A lone arginine is the only positively charged residue in this site, a stretch of loop, strand and helix rich in glutamates and dotted with hydrophobic side chains. The target is a CBS domain-containing protein from Gammaproteobacteria, and the binder is a nanobody with three binding loops, CDR1 to CDR3.

Target sequence: MHVADIMTTRLATIAMDDRLETIKEIFDQAPFRHLLVVEEGELVGVLTDTDLFQALSPYLGSQTEQLRDVQTLHKRAHQVMTRHPITVSPRMSLQAAASLMLDKGVSCLPVLDNGELVGIVTWKDLLRACINQGCFQG

Starting nanobody: QVQLQESGGGLVQPGGSLRLSCAASGTIFSLSTLGWYRQAPGKERELVASIYYVPLIKYAESVEGRFTISRDNVKNTLYLQMNSLKPEDTAMYYCRDRYSKSWGQGTQVTVSS

This is the structural model for those sequences.
């Protein structure tokens, strides 16, 4: 099996200039934990819920919230995203993709085919495929 | 590649209403964010309304309360209901995936007495 067989093609994307307020609202309402940052049809970064959490004030929504805490919501995606994300081909084997995630310490791999963004594969996708193929059976 | 085609523009009097349509053809690769934009003569194109993959809608301040963006997933069509139209809403209106490289031909909305 290859990345193309399990990858997600309905992509969750944002622009470089989207504010963290909008990104937070997206993550609050969706089960996915990563967003692809796309500008002019080109993948320019990846933004995870962890990136968002680290960029926002821990006092948001608390009784001690101040204006400077609210201002962290005005930061933009390009200020917090991971640039130059590690990407894979749709033809890469699942074993190679899993090894790459482990070796590079990343939880997702955007999928490019001849420079075009065509999908994303996550560690959960790989784990699900492994379970379905019986990889834990002895 | 997604192809998006705008329609529904026209000439209306101030206070009138129009509903713009944006029909998608082909495979819609990214549905996470769709938007309506407008461009008046001599001005830069501006984002008017956005609809995200989650139930999240954002409007430009100048149109909030008057315009409503919606999507029909069965017909694969994006709409912009424009009420209480003003002369300053006169513009060429465009729809697209907010992050795509290209623009359609647009649909002209003209508000004049």
């Amino acid at each position: 099996m290859h990345v193309a067989d399990i990858m997600t093609t309905r992509l969750a994307t944002i622009a470089m200039d989207d504010r963290l307020e909008t990104i937070k609202e997206i993550f609050d309402q969706a089960p996915f934990r990563h967003l692809l940052v796309v500008e002019e049809g080109e993948l320019v970064g990846v933004l995870t819920d962890t990136d968002l959490f680290q960029a926002l004030s821990p006092y948001l929504g608390s009784q001690t919230e101040q204006l400077r805490d609210v201002q962290t919501l005005h930061k933009r995606a390009h200020q917090v995203m991971t640039r130059h994300p590690i990407t894979v081909s749709p033809r890469m084997s699942l074993q190679a993709a899993a090894s790459l995630m482990l070796d590079k310490g990343v939880s997702c791999l955007p999928v490019l085919d001849n420079g075009e963004l065509v999908g994303i594969v996550t560690w959960k996708d790989l784990l699900r495929a492994c379970i379905n193929q019986g990889c834990f059976q002895g | 590649q997604v192809q998006l085609q705008e329609s529904g523009g026209g000439l209306v009097q101030p206070g009138g209403s129009l509903r713009l349509s944006c029909a998608a053809s082909g495979t819609i690769f990214s549905l996470s964010t769709l938007g309506w934009y407008r461009q008046a003569p001599g001005k830069e194109r501006e984002l008017v309304a956005s609809i995200y993959y989650v139930p999240l809608i954002k409007y430009a301040e100048s149109v909030e309360g008057r315009f409503t963006i919606s999507r029909d997933n069965v017909k694969n069509t994006l709409y912009l209901q424009m009420n209480s139209l003003k002369p300053e809403d006169t513009a060429m209106y465009y729809c697209r995936d907010r992050y795509s490289k290209s623009w359609g031909q647009g649909t002209q909305v003209t508000v004049s007495s």

None of these nanobodies has been made or assayed, and every structure and binding effect is a computed prediction. Residues are numbered sequentially along each chain, without an antibody numbering scheme. Each variant is built from and compared with the current lead, initially the starting nanobody.

## Variant 1: Phe29Leu + Ser32Asn

These two CDR1 mutations are predicted to weaken binding. One trades an aromatic ring for a branched aliphatic group, and the other a small hydroxyl for a larger amide. Neither the start nor this variant has a reliably modelled position on the target, so contacts cannot explain the difference.

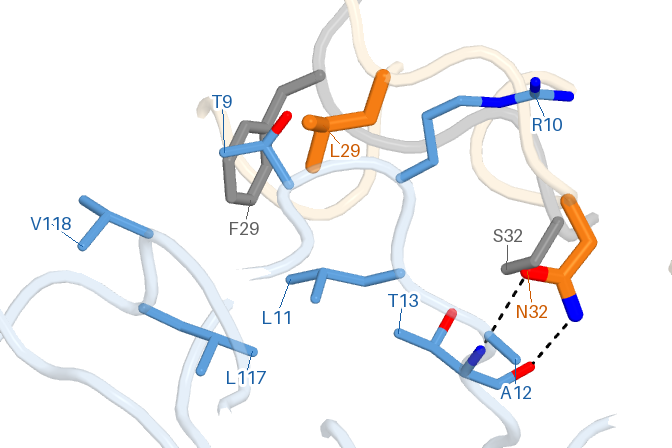
Phe29Leu + Ser32Asn near target Arg10, Leu11, Thr13 and Leu117, with old side chains in gray, new ones in orange and target residues in blue. In every panel, a dashed line is a polar contact in that particular model; a bond that most other predictions lack is treated as absent in the text.

## Variant 2: Phe29Ile + Leu56His

Binding is predicted to weaken with this pair. The binder again gives up its ring at position 29, while a hydrophobic leucine in CDR2 becomes a more polar histidine. The placement remains uncertain, and both mutations are dropped.

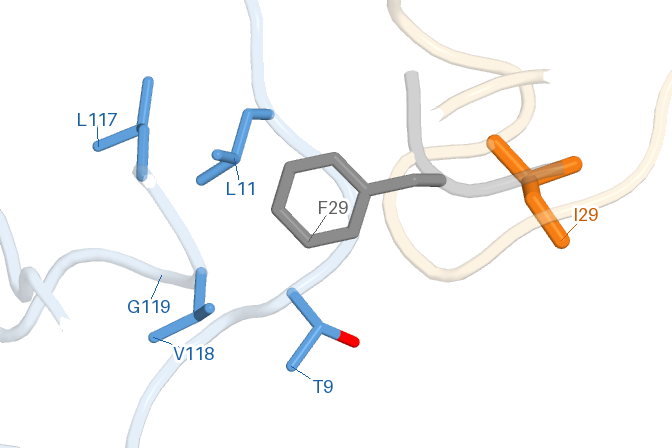
Phe29Ile with target Thr9, Leu11, Leu117 and Val118.

## Variant 3: Leu56Gln + Ser100Tyr

Together, Leu56Gln in CDR2 and Ser100Tyr in CDR3 are predicted to weaken binding. The first adds polarity and the second aromatic bulk, but no dependable complex emerges to show what either does.

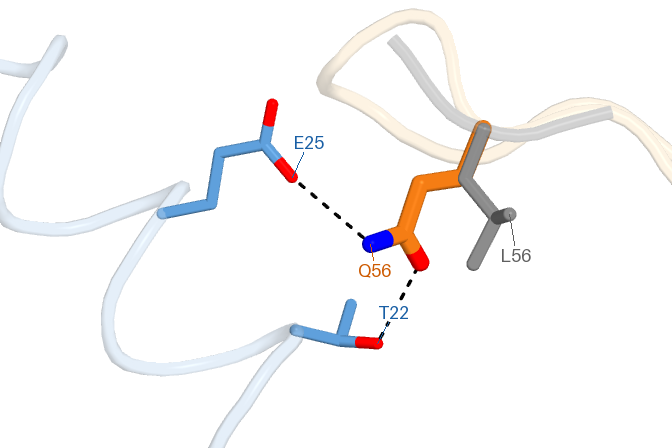
Leu56Gln beside target Thr22 and Glu25, with the old binder laid onto the new pose.

## Variant 4: Tyr52Leu + Tyr99Trp

Replacing these tyrosines, in CDR2 and CDR3 respectively, is predicted to weaken binding. Both hydroxyls go, with one side chain shrinking and the other growing. There is still no trustworthy interface to interpret, and the starting nanobody remains the current lead.

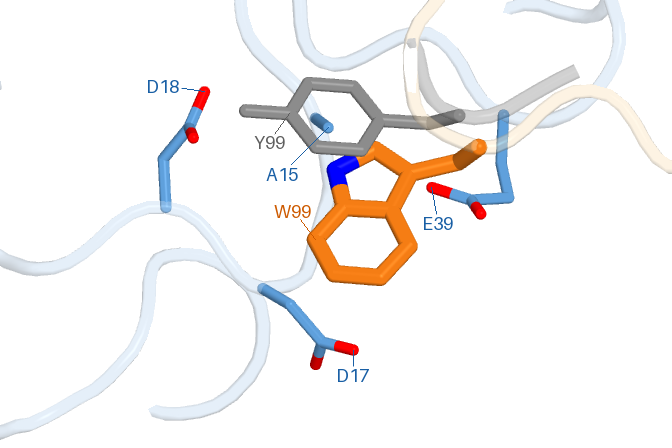
Tyr99Trp near target Ala15, Asp18 and Glu39, with the old binder laid onto the new pose.

## Variant 5: Leu31Gly + Tyr99Leu

This combination is predicted to strengthen binding greatly, and for the first time the nanobody settles into a well-defined position. In CDR3, Leu99 nestles against target Leu11, Thr13 and Val38, a largely nonpolar patch suited to an aliphatic side chain. In CDR1, Gly31 only grazes target Leu11.

Removing bulk may let the two loops approach the surface, though their contributions cannot be separated. Both mutations are carried forward in the new current lead.

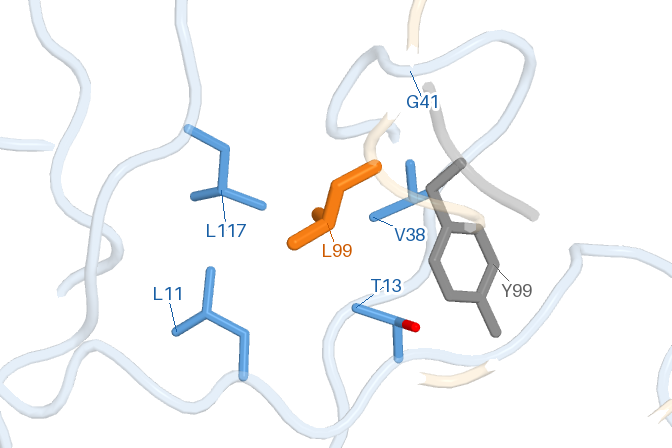
Tyr99Leu among target Leu11, Thr13, Val38 and Leu117, with the old binder laid onto the new pose.

## Variant 6: Ser30Leu + Pro55Lys

These mutations are predicted to weaken binding sharply. In the current lead, Ser30 of CDR1 just brushes target Arg10, and Pro55 of CDR2 just brushes target Gln29. The variant has no reliable placement, a loss those faint contacts do not explain. Proline restricts the backbone, so a change in loop shape is one possibility.

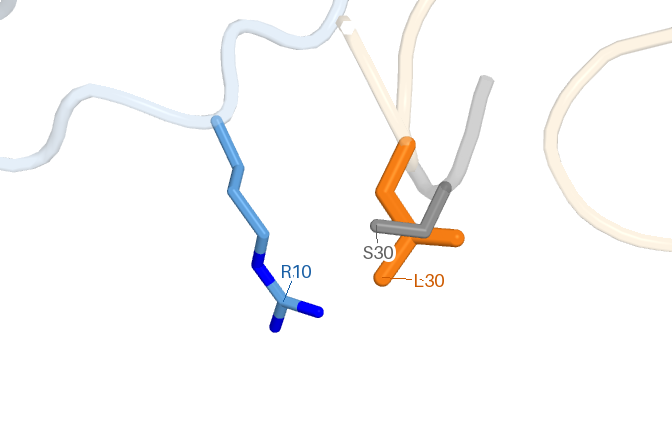
Ser30Leu beside target Arg10, with the variant laid onto the earlier design's pose.

## Variant 7: Thr33Ser + Arg98Lys

Although chemically conservative, this pair is predicted to weaken binding greatly. In CDR1, Ser33 keeps threonine's hydrogen bonds to the side chain and backbone of target Thr13. In CDR3, Arg98 lies against target Thr13, Ile14, Ala15 and Val38 and hydrogen-bonds to the Val38 backbone, whereas Lys98 makes only glancing contacts.

Lysine retains the charge but lacks arginine's flat guanidinium group with its several hydrogen-bond donors. That may matter here, although neither mutation is tried alone.

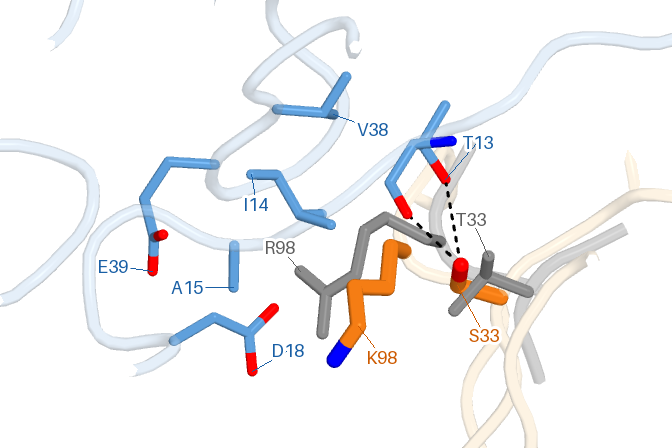
Thr33Ser + Arg98Lys with target Thr13, Ile14, Ala15, Asp18 and Val38.

## Variant 8: Tyr52Phe + Arg96Tyr

Here the mutations are predicted to weaken binding severely, and the placement becomes uncertain. In the current lead, Tyr52 rests on target Ile14, Asp18, Thr22 and Ile26 and hydrogen-bonds to Asp18, while Arg96 of CDR3 forms a salt bridge with target Glu40. Phenylalanine lacks the hydroxyl and tyrosine lacks the charge, so two polar anchors go at once, and either could matter.

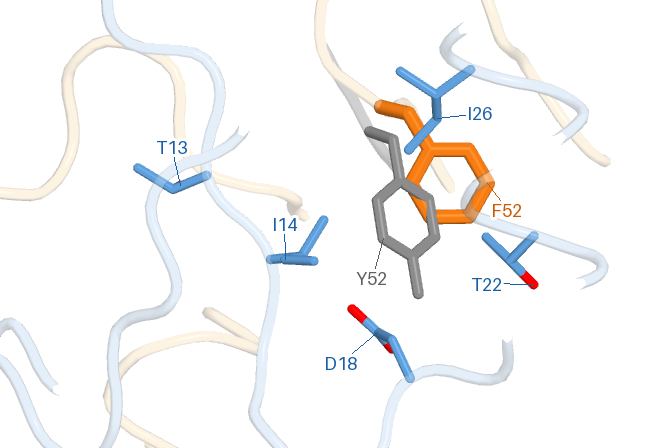
Tyr52Phe with target Ile14, Asp18, Thr22 and Ile26.

## Variant 9: Leu99Trp + Ser100Gln

Enlarging these CDR3 neighbors is predicted to weaken binding substantially. Trp99 keeps leucine's contact with target Val38 and reaches Leu117, but leaves Leu11 and Thr13. Gln100, like the serine, only skims target Glu40 and Gly41.

Nearby, binder Arg98 gains a salt bridge to target Asp18 but stops resting on Thr13 and Ile14, and binder Arg96 loses its bridge to Glu40. The added bulk seems to displace the loop, and the new charge pair does not appear to compensate.

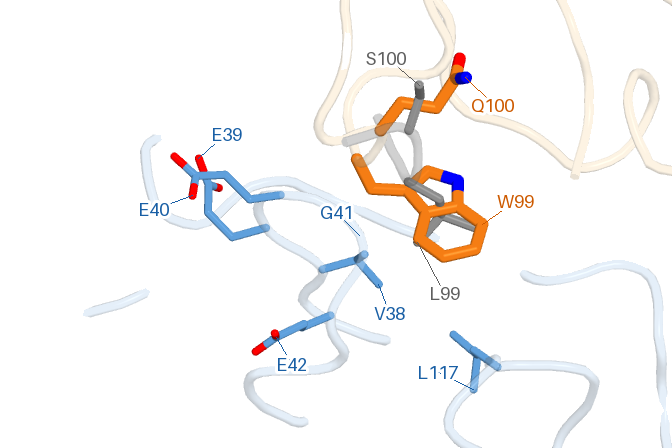
Leu99Trp + Ser100Gln near target Val38, Glu40, Gly41 and Leu117, with the old binder laid onto the new pose.

## Variant 10: Thr33Gly

Thr33Gly is predicted to leave binding essentially unchanged. Gly33 loses both hydrogen bonds to target Thr13, but binder Arg98 takes them over and adds a backbone hydrogen bond to target Gly41. Meanwhile Arg98 releases the Val38 backbone, and binder Val54 and Leu99 lose their packing on target Ile26 and Thr13, respectively.

The gains and losses apparently cancel, a reminder that a neighbor can cover for a missing side chain. The current lead keeps Thr33.

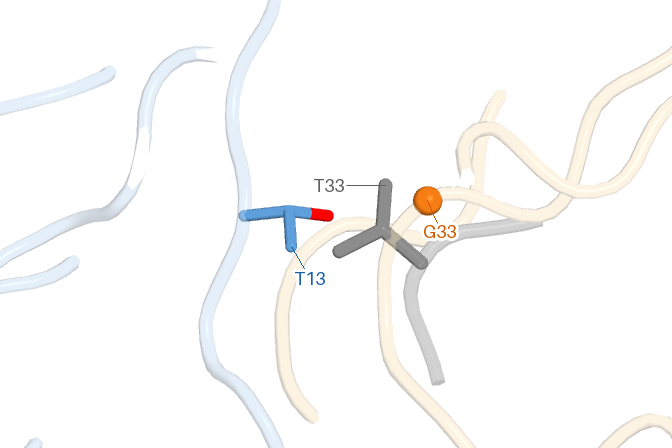
Thr33Gly beside target Thr13.

## Variant 11: Tyr52Trp + Tyr53Asn

This CDR2 pair is predicted to weaken binding. Trp52 still covers target Thr22 and Ile26 and hydrogen-bonds to the Thr13 backbone, but gives up Ile14 and Asp18. Tyr53 lies against target Arg10, Ala12 and Phe32 and hydrogen-bonds to Arg10, while the smaller Asn53 scarcely reaches them.

Elsewhere, binder Val54 gains contact with target Phe32, and binder Arg98 leaves Val38 for a salt bridge with Asp18. The two tyrosines seem to fit this partly polar, partly hydrophobic surface better than their replacements.

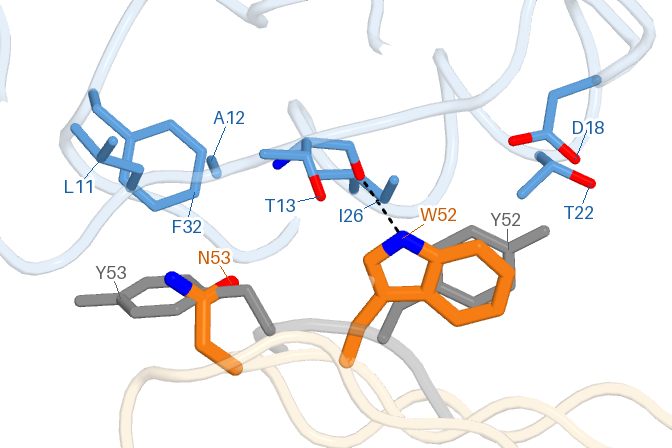
Tyr52Trp + Tyr53Asn with target Ala12, Thr13, Asp18, Thr22, Ile26 and Phe32.

## Variant 12: Leu56Val + Lys58Arg

These conservative CDR2 mutations are predicted to strengthen binding. Val56 sits against Glu25 and Ile26 on the target's helix, as leucine does. Arg58 preserves lysine's packing on target Thr22 and its salt bridge with Glu25, and adds a hydrogen bond to Thr22.

A guanidinium group can serve an acid and a hydroxyl at once, which plausibly helps, but valine may contribute too. Both mutations enter the current lead.

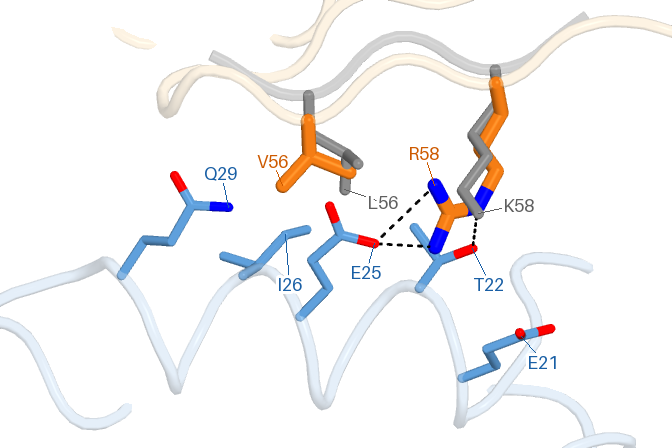
Leu56Val + Lys58Arg against target Thr22, Glu25 and Ile26.

## Variant 13: Tyr53His + Lys101Asn

With these two mutations, binding is predicted to weaken greatly. His53 keeps contact with target Phe32 but exchanges Arg10 for Ala12. In CDR3, Lys101 leans on target Gly41 and forms a salt bridge with Glu42, whereas neutral Asn101 contacts and hydrogen-bonds to Glu40.

Binder Arg96 also loses its bridge to Glu40, so two charge pairs vanish from this acidic turn, which may account for part of the decline. Binder Val54 picks up target Phe32, while Pro55 and Arg98 lose packing on target Gln29 and Thr13, respectively.

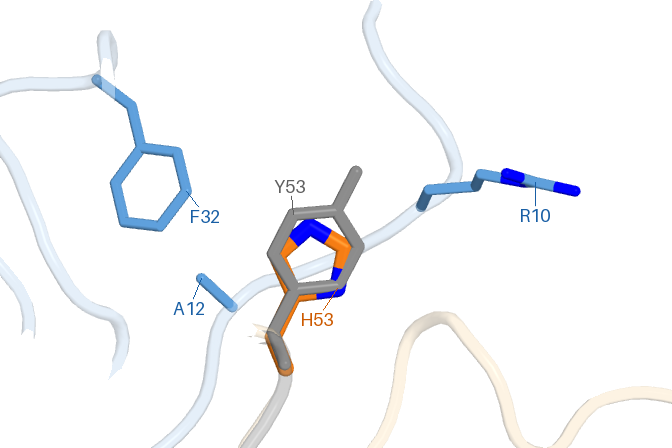
Tyr53His with target Arg10, Ala12 and Phe32.

## Variant 14: Lys101Ser

On its own, Lys101Ser is predicted to weaken binding. The short, neutral serine only grazes target Glu40 and Gly41 and cannot replace the salt bridge to Glu42. Binder Arg98 also loses its hydrogen bond to the target's Val38 backbone. This single mutation suggests that position 101 benefits from reach and positive charge, consistent with the asparagine variant.

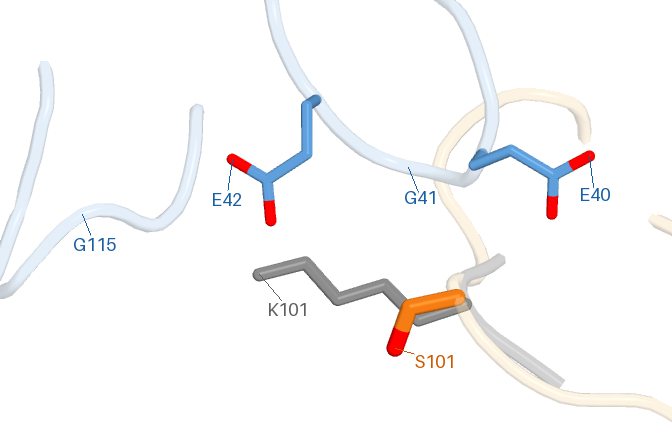
Lys101Ser near target Glu40, Gly41 and Glu42.

## Variant 15: Thr33Ser + Tyr52Gly

This pairing is predicted to weaken binding drastically, leaving no dependable complex. Serine could in principle keep threonine's hydrogen bond to the target's Thr13 backbone, as it does in variant 7. Glycine has nothing to replace the Tyr52 ring on target Ile14, Thr22 and Ile26, or its hydrogen bond to Asp18. That loss is a plausible cause, though it is not isolated.

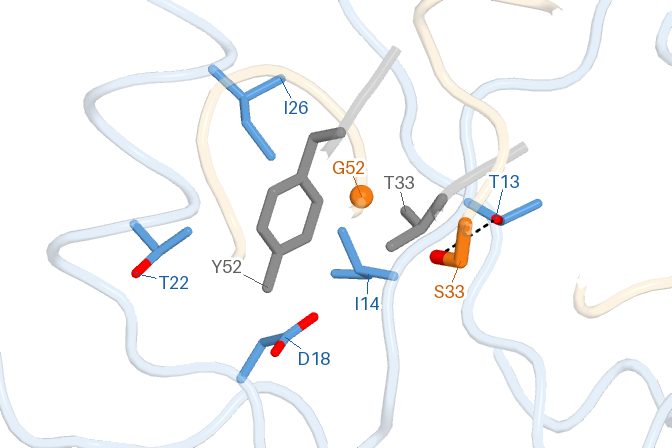
Thr33Ser + Tyr52Gly with target Thr13, Ile14, Asp18, Thr22 and Ile26.

## Variant 16: Val54Gly

Removing this CDR2 side chain is predicted to strengthen binding. Val54 presses on target Ile26, Gln29 and Ala30, while Gly54 only brushes Gln29, and binder Pro55 loses its packing on Gln29 too. In exchange, binder Tyr53 settles onto target Ala30 and Pro31.

Glycine probably supplies the space or backbone freedom for its aromatic neighbor to fit better, so a residue with good contacts can still be in the way. This variant becomes the current lead.

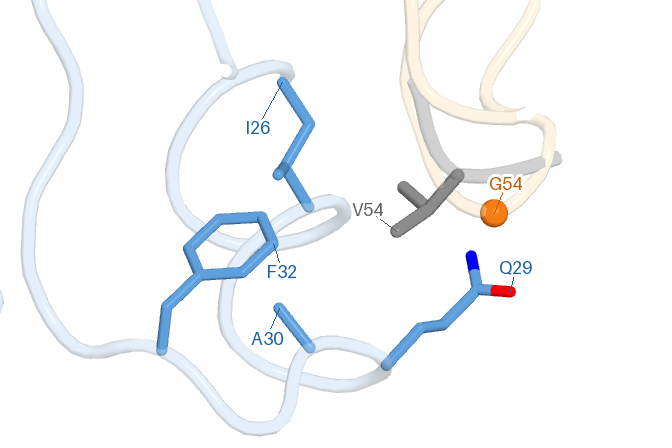
Val54Gly with target Ile26, Gln29, Ala30 and Phe32.

## What the predictions favor

The best design overall carries Leu31Gly + Val54Gly + Leu56Val + Lys58Arg + Tyr99Leu. It has a confidently modelled interface and is predicted to bind far more strongly than the start.

Final nanobody: QVQLQESGGGLVQPGGSLRLSCAASGTIFSGSTLGWYRQAPGKERELVASIYYGPVIRYAESVEGRFTISRDNVKNTLYLQMNSLKPEDTAMYYCRDRLSKSWGQGTQVTVSS

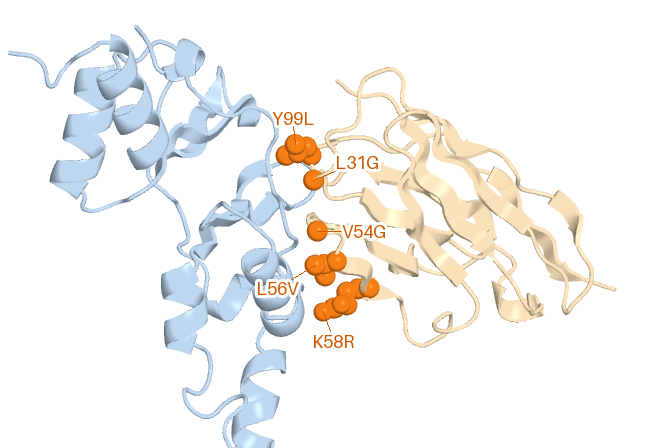
The whole final complex, with the target in pale blue, the binder in pale orange and side chains that differ from the start as orange spheres.

Along the target's helix and adjoining loops, the predictions favor two tyrosines in CDR2. Tyr52 covers target Ile14, Thr22 and Ile26 while hydrogen-bonding to Asp18, and Tyr53 lies on target Ala30, Pro31 and Phe32. Glycine suits binder position 54, and a compact hydrophobic residue at 56 meets target Glu25 and Ile26.

The acidic residues call for long, positive side chains: binder Arg58 for target Glu25, Arg96 for Glu40 and Lys101 for Glu42. Around target Thr13 and Val38, the models favor Arg98, which both packs and hydrogen-bonds, and the medium-sized aliphatic Leu99, with glycine nearby at binder position 31. In CDR1, Phe29 rests against the target's lone Arg10, and Thr33 bonds to target Thr13, a job Arg98 can take over.

The predictions argue against replacing either CDR2 tyrosine, neutralizing binder positions 96 or 101, swapping Arg98 for lysine, or placing a large aromatic at 99. Most of these cautions rest on paired mutations, so the firmest single-position lessons are to keep lysine at 101 and leave room at 54.